Nanobody mutations against a BclA C-terminal domain-containing protein

The target was a BclA C-terminal domain-containing protein from Eubacteriales.

Target sequence, possibly a single domain: MSIVPVPGPTGATGPTGPIGPTGPTGTAPAPQALYAVAPAAQTPASAGSSLTFPTNQMVLGTEITHTAGSGDFILTQPGSYEVHYTVNAASSDAPTLASVQLNANGTLVPGSLATNSIATSGKPVLLANTTALTIPGTTTLTLVTNTANTTFTNGSILIHKLS

Starting nanobody, numbered sequentially rather than by an antibody scheme: QVQLVETGGGLVQPGGSLKLSCAASGSISSLNYMGWYRQAPGKQRELVATMLSDGTTGSEDSVKGRFTISRDNAKNTVYLQMNSLKPEDTAVYYCNARKVGEGFLEYWGQGTQVTVSS

Predicted starting complex, target first:
């Protein structure tokens, strides 16, 4: 039996070049959120008045600011934010409506309106909503009543920057 | 803008009836609160009857069973049917309408006098 010569193996391919550098380790953006609460009763003097929040229960980051006891929440940076609020509303003049909305620099935030019927004097109803907004620069956010003679209790607001 | 005009007031004997009308100059279908208030001399204005856009109605205890609020959207009119009238019902009666939500708009009529006297 004759051995048929075969061509020698092609020389080994040179080593694969080094893996390119790992991209920079991204630091997750610092969370930007503020959670304020207003458990005690408040009765704003008129429609268009802001509800006030005496307690900053949780503050993450520095881009969302609120002075305790103020109605003003300052969104200091451009971006997109989500906002969640709840509050109980009662009135001595039932049947009536209770209504709140978020204003950004005095203008309605679309989708933030909450309205409910108070059928029984002194019996509270829930007002709650979830909304999002995109701001181009520093913005003052307020939760305002659309009604006079309405007592609000157990209020809370959570503001969270998405991007 | 909405303008409200009350009619149907007058002098009536105790036990009598009146029907007040509140004609609106704009559509009331966009308004979510309709109310009748009254003010006797030397007293504060008080709520008499309420109608909410969801159909909820109510009235002050002293007029329950005697006064009924209703509306006719085709005529752009809100009514207060007042039965079994008493001298204590003597007052100026005002129609009130509100748009609550996306701000607050409130409209008042000029009032109509109701006098219940023997």
């Amino acid at each position: 039996m004759s051995i048929v010569p075969v061509p020698g193996p092609t020389g080994a391919t040179g080593p694969t070049g080094p893996i390119g550098p790992t991209g920079p380790t991204g630091t997750a953006p610092a969370p930007q959120a503020l959670y304020a609460v207003a458990p005690a009763a408040q009765t704003p003097a008129s429609a268009g008045s802001s509800l006030t929040f005496p307690t900053n229960q949780m503050v993450l980051g520095t881009e969302i600011t609120h002075t305790a006891g103020s109605g003003d929440f300052i969104l200091t940076q451009p971006g997109s934010y989500e906002v969640h609020y709840t509050v109980n509303a009662a009135s001595s003049d039932a049947p009536t409506l209770a209504s709140v909305q978020l204003n950004a620099n005095g203008t309605l935030v679309p989708g933030s309106l909450a309205t409910n019927s108070i059928a029984t004097s002194g019996k509270p109803v829930l007002l709650a909503n979830t909304t999002a907004l995109t701001i181009p620069g520093t913005t003052t956010l307020t939760l305002v009543t659309n009604t006079a003679n309405t007592t609000f209790t157990n209020g809370s607001i959570l503001i969270h920057k998405l991007s | 803008q909405v303008q409200l005009v009350e009619t149907g007031g007058g002098l009536v004997q105790p036990g009598g009836s009146l029907k007040l009308s509140c004609a609106a100059s704009g559509s009331i279908s966009s308004l979510n609160y309709m109310g009748w208030y009254r003010q006797a001399p030397g007293k504060q204005r008080e709520l008499v009857a309420t109608m909410l856009s969801d159909g909820t109605t109510g009235s002050e205890d002293s007029v329950k069973g005697r006064f009924t609020i209703s509306r006719d959207n085709a005529k752009n009119t809100v009514y207060l049917q007042m039965n079994s009238l008493k001298p204590e019902d003597t007052a100026v009666y005002y129609c009130n309408a509100r748009k609550v939500g996306e701000g607050f708009l409130e409209y008042w009529g000029q009032g109509t006098q109701v006098t219940v006297s023997s």

Binding was never measured; all structures and outcomes here were computed predictions.

Trial 1. E106H replaced a CDR3 glutamate that had no steady target contact. Predicted binding was much weaker than for the starting design, which remained the reference. The variant could not be placed reliably on the target, a loss the contacts did not explain.

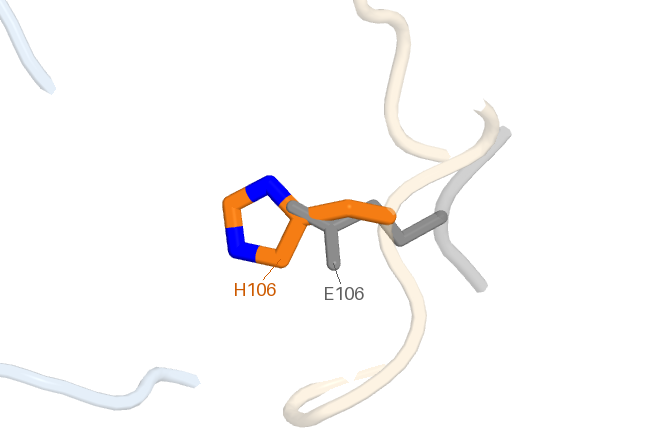
E106H overlaid on the reference pose, with the old side chain gray, the new one orange and target residues, blue in other close-ups, too distant to draw. Dashes in these pictures mark polar contacts in a single prediction; the description keeps to bonds found in a majority of the models.

Trial 2. V100M lengthened a CDR3 side chain that rested against target L97 and T147. Predicted binding was essentially unchanged, and valine was kept. M100 lay against target T115 instead, while other binder contacts rearranged, so gains and losses may have cancelled.

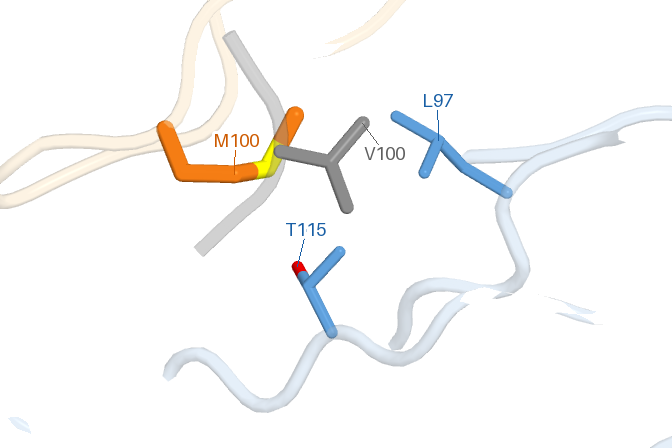
V100M with target L97 and T115, the old binder overlaid on the new pose.

Trial 3. L52E changed a CDR2 leucine contacting target P95, T96, L97 and S117, while F104W enlarged a CDR3 ring against target A47 and N146. The pair was expected to reduce affinity sharply and was discarded. No dependable pose emerged. Burying a charge or crowding the interface with tryptophan could have been responsible.

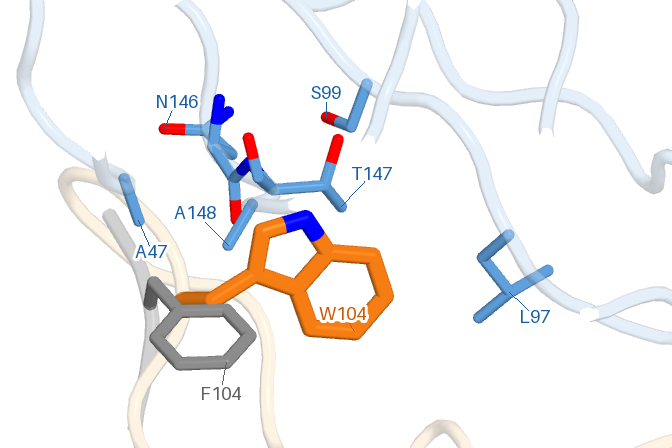
F104W overlaid on the reference pose, near target A47, L97 and N146.

Trial 4. G101L added a side chain to a CDR3 glycine that grazed target S99, Q101, L113, T115 and N146. The mutation was predicted to improve binding and entered the reference. The leucine only brushed target L113, but the pose shifted. Binder Y33 met target L97, binder L47 met target D93, and binder T50 hydrogen-bonded to the target P95 backbone. Losses included the bond from binder D54 to target S117. Replacing flexible glycine may have favored a different seating of the nanobody.

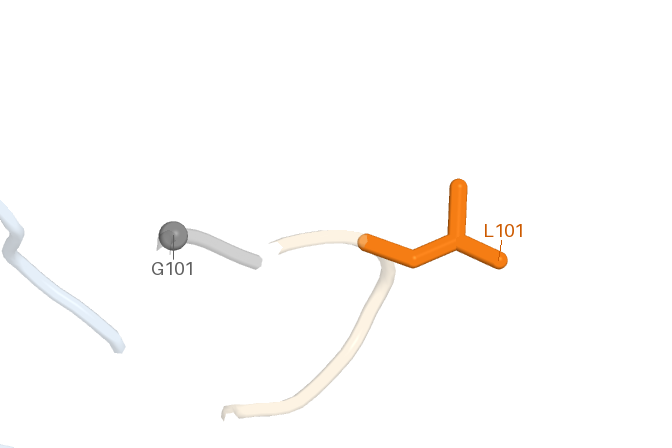
G101L, with the old binder overlaid on the new pose and no target residue close enough to draw.

Trial 5. G103T and F104I altered adjacent CDR3 residues. G103 had skimmed target L108 and L113, and F104 had lain against target L97, S99, N146 and T147. Predicted binding was stronger, and both mutations were carried forward. T103 hydrogen-bonded to target Q101, while I104 retained contact with target S99 and N146. The polar bond and smaller neighbor plausibly suited this polar patch, though neither was tested alone.

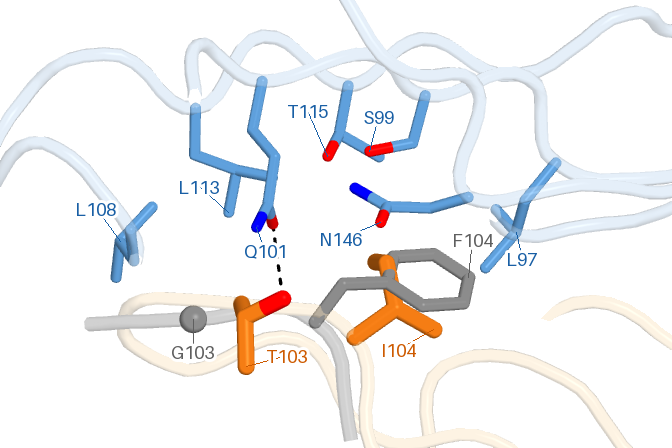
G103T and F104I among target residues including S99, Q101 and N146.

Trial 6. N32Y enlarged a CDR1 residue lightly touching target L97, and L101I moved the branch point of a side chain grazing target L113. Together they were predicted to impair binding severely, so the reference stood. The bound arrangement became uncertain, perhaps because the ring was too bulky or isoleucine constrained CDR3.

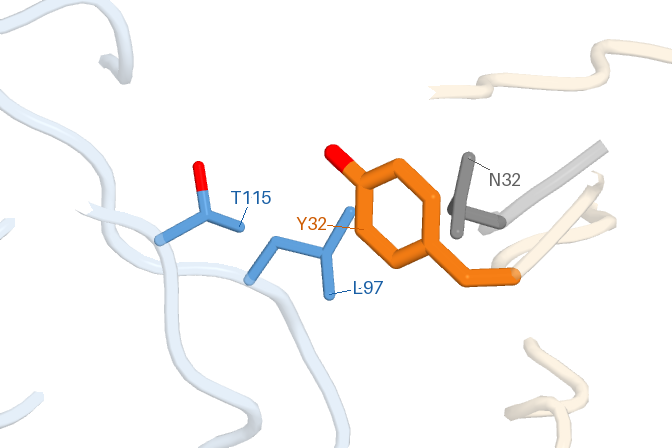
N32Y with target L97 and T115.

Trial 7. G58S changed a CDR2 glycine at the edge of target P95, and T103L replaced the hydrogen-bond partner of target Q101. Expected affinity fell steeply, and neither mutation was kept. No reliable complex was obtained. Leucine lacks threonine's hydroxyl, which offered a likely reason, although S58 could also have contributed.

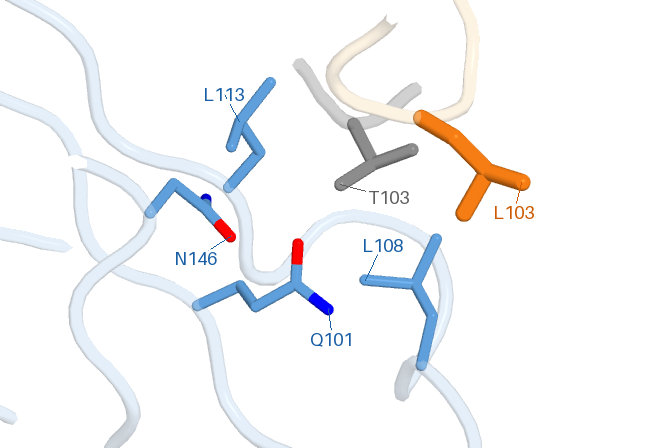
T103L overlaid on the reference pose, with target Q101, L108, L113 and N146.

Trial 8. T57S trimmed a CDR2 residue that brushed target P95, while I104L reshaped the side chain against target S99 and N146. The combination was expected to enhance affinity and became the reference. Both residues kept the same partners, so the contacts did not explain the gain.

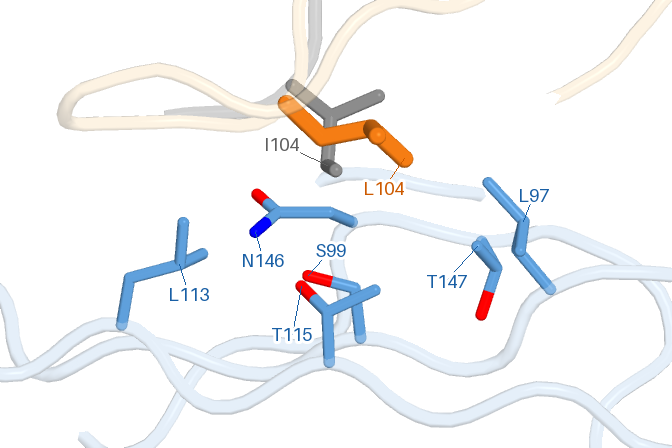
I104L among target residues including L97, S99 and N146.

Trial 9. N32F and E102V made two peripheral residues hydrophobic: N32 had grazed target L97, and E102 target L108 and L113. Predicted binding was far weaker, and the pair was dropped. The variant had no trustworthy pose. Despite the nearby leucines, one or both positions may have been better suited to polar, solvent-facing groups.

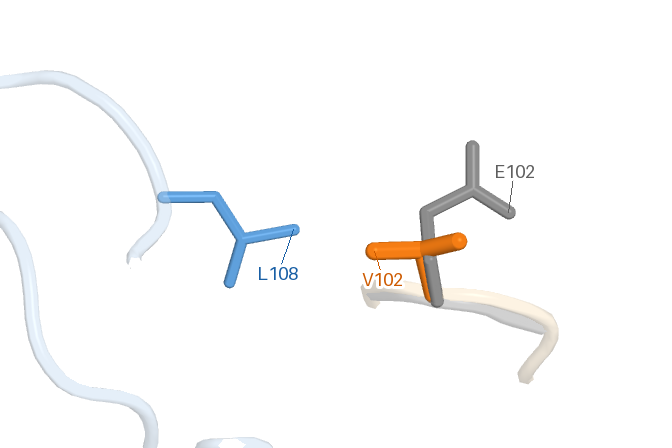
E102V overlaid on the reference pose, beside target L108.

Trial 10. Y33S removed a CDR1 ring lying against target T96 and L97, and E102L replaced the glutamate skimming target L108 and L113. These mutations were predicted to impair binding greatly and were rejected. S33 scarcely reached target L97, and L102 remained peripheral. Binder R98 gained a hydrogen bond to target T96 and contact with L97, apparently too little to offset losing the ring, the charge or both.

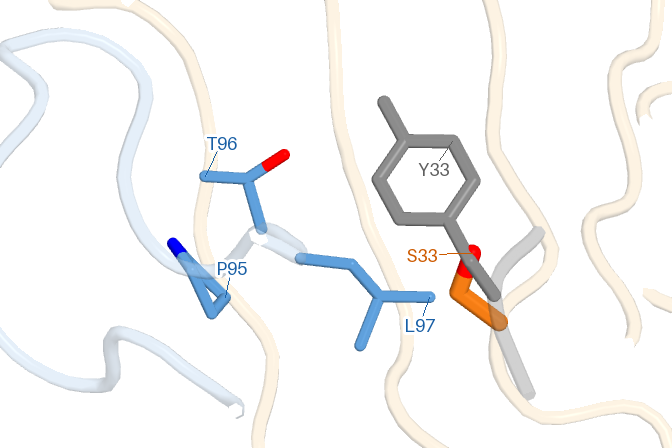
Y33S with target P95, T96 and L97.

Trial 11. N32D charged the residue brushing target L97, while Y33A removed the ring against target T96 and L97. Predicted binding was weaker, leaving the reference unchanged. D32 stayed marginal, A33 still contacted target L97, and binder R98 again engaged target T96 and L97. Lost aromatic packing was a plausible cause, though inseparable from the added charge.

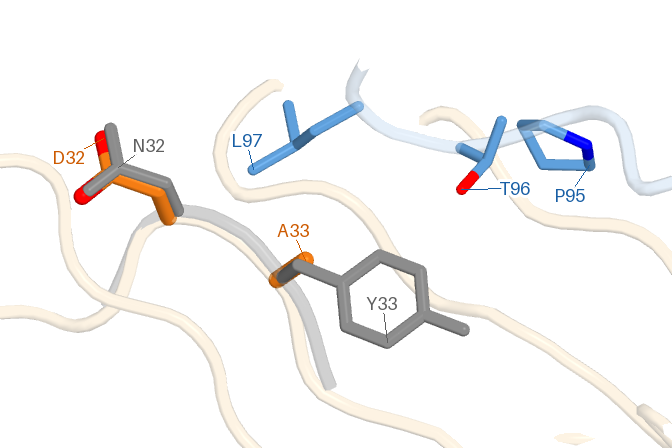
Y33A and N32D with target P95, T96 and L97.

Trial 12. L104A shortened the leucine resting on target S99 and N146. This was expected to reduce affinity substantially, so leucine stayed. The variant could not be positioned with confidence, suggesting that a methyl group was too small to fill this site.

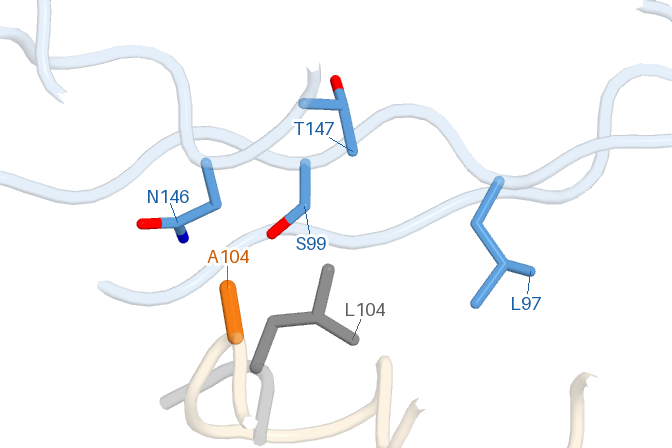
L104A overlaid on the reference pose, with target L97, S99, N146 and T147.

Trial 13. T103I replaced the threonine bonded to target Q101, and L104M the leucine against target S99 and N146. Predicted binding was much weaker, and both were set aside. I103 contacted target L108 without the hydrogen bond, while M104 met target N146 and T147. The new packing probably failed to compensate for what was lost at target Q101 and S99.

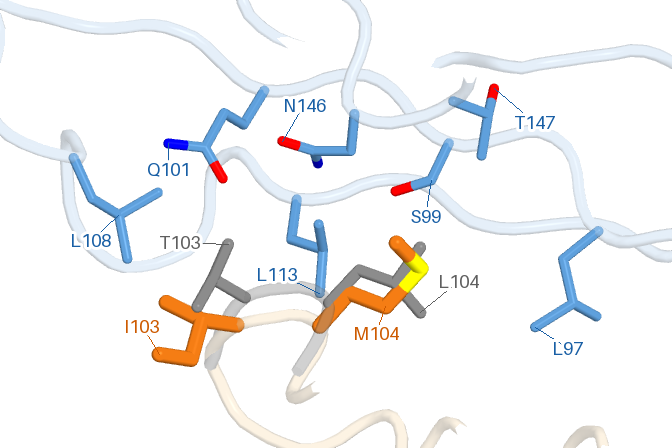
T103I and L104M among target residues including Q101, L108, N146 and T147.

Trial 14. N32Y and E102L changed residues in light contact with target L97 and with target L108 and L113, respectively. A large drop in affinity was predicted, and the reference was retained. No convincing pose was found. As in trial 9, an aromatic at 32 with a hydrophobe at 102 seemed poorly tolerated, without revealing which mattered.

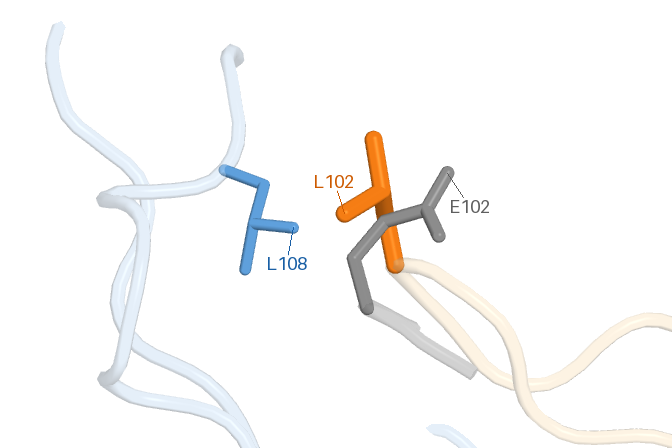
E102L beside target L108.

Trial 15. S57T restored threonine at a position grazing target P95, and R98A truncated a CDR3 arginine that skimmed target T96, L97 and T147. The pair was predicted to impair binding and was not adopted. T57 still grazed target P95, whereas A98 brushed only L97. Either losing arginine's reach or partly reversing trial 8 could have mattered.

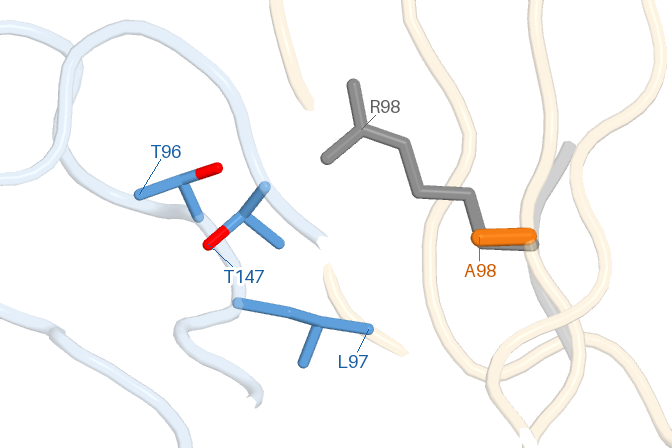
R98A with target T96, L97 and T147.

Trial 16. L52P replaced the leucine against target P95 and T96, while L104I restored isoleucine at the position contacting target S99 and N146. Predicted binding weakened greatly, so both leucines remained. The variant's placement was unresolved. Since I104 had been accommodated in trial 5, distortion of CDR2 by proline seemed the likelier main cause.

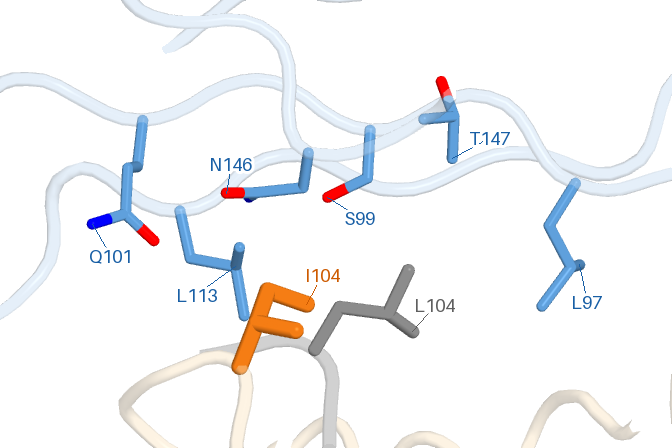
L104I among target residues including S99, Q101 and N146.

Trial 17. T50W replaced a CDR2 threonine that lay against target P95 and hydrogen-bonded to its backbone, and V100I enlarged the valine on target T115. The mutations were expected to reduce affinity severely and were abandoned. No credible pose resulted. Tryptophan probably disrupted the close fit to the target loop, although I100 was not tested separately.

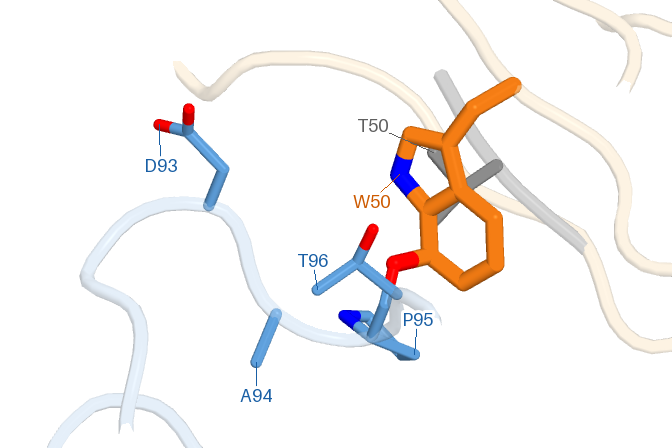
T50W overlaid on the reference pose, with target D93, A94, P95 and T96.

Trial 18. L104Y put a phenol ring in place of the leucine against target S99 and N146. Predicted binding was far weaker, and the reference held. Y104 kept those partners and added target T147, but binder T103 lost its hydrogen bond to target Q101. The larger ring may have displaced its neighbor.

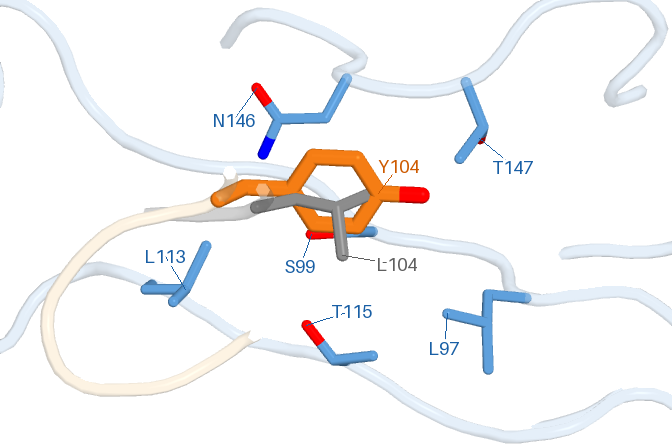
L104Y among target residues including S99, N146 and T147.

The best design came from trial 8 and carried T57S, G101L, G103T and F104L relative to the start. Its predicted binding was far stronger than the starting nanobody's, and its interface was modelled with confidence.

Final sequence: QVQLVETGGGLVQPGGSLKLSCAASGSISSLNYMGWYRQAPGKQRELVATMLSDGTSGSEDSVKGRFTISRDNAKNTVYLQMNSLKPEDTAVYYCNARKVLETLLEYWGQGTQVTVSS

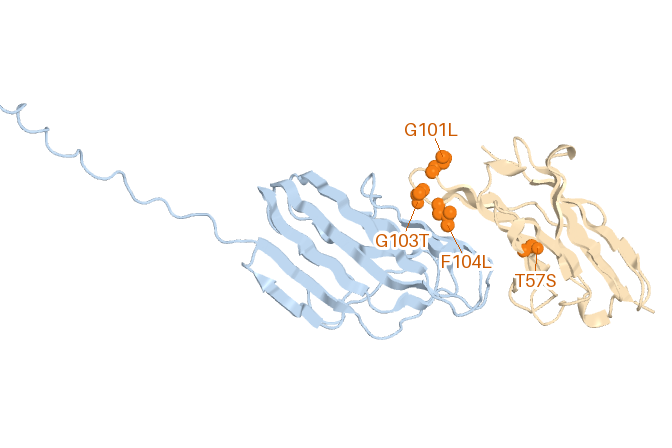
The final complex, with the target pale blue, the binder pale orange and side chains differing from the start as orange spheres.

The predictions favored a binder that held two neighboring target regions. Along target D93 to L97, binder Y33 supplied an aromatic ring, L47 and L52 supplied aliphatic packing, and the small T50 and T56 sat against P95, with T50 bonding to its backbone. In the second region, binder V100 contacted target T115, T103 offered a hydroxyl to target Q101, and a medium-sized leucine at 104 fitted against target S99 and N146. Methionine was tolerated at binder position 100 in the starting design, and leucine was preferred to glycine at 101 despite little direct contact.

Single mutations argued against alanine or tyrosine at binder position 104 and histidine at 106. With less certainty, since they came in pairs, the predictions also disfavored aromatics at 32, small residues at 33 or 98, bulk at 50, glutamate or proline at 52, and hydrophobic replacements at 102 or 103.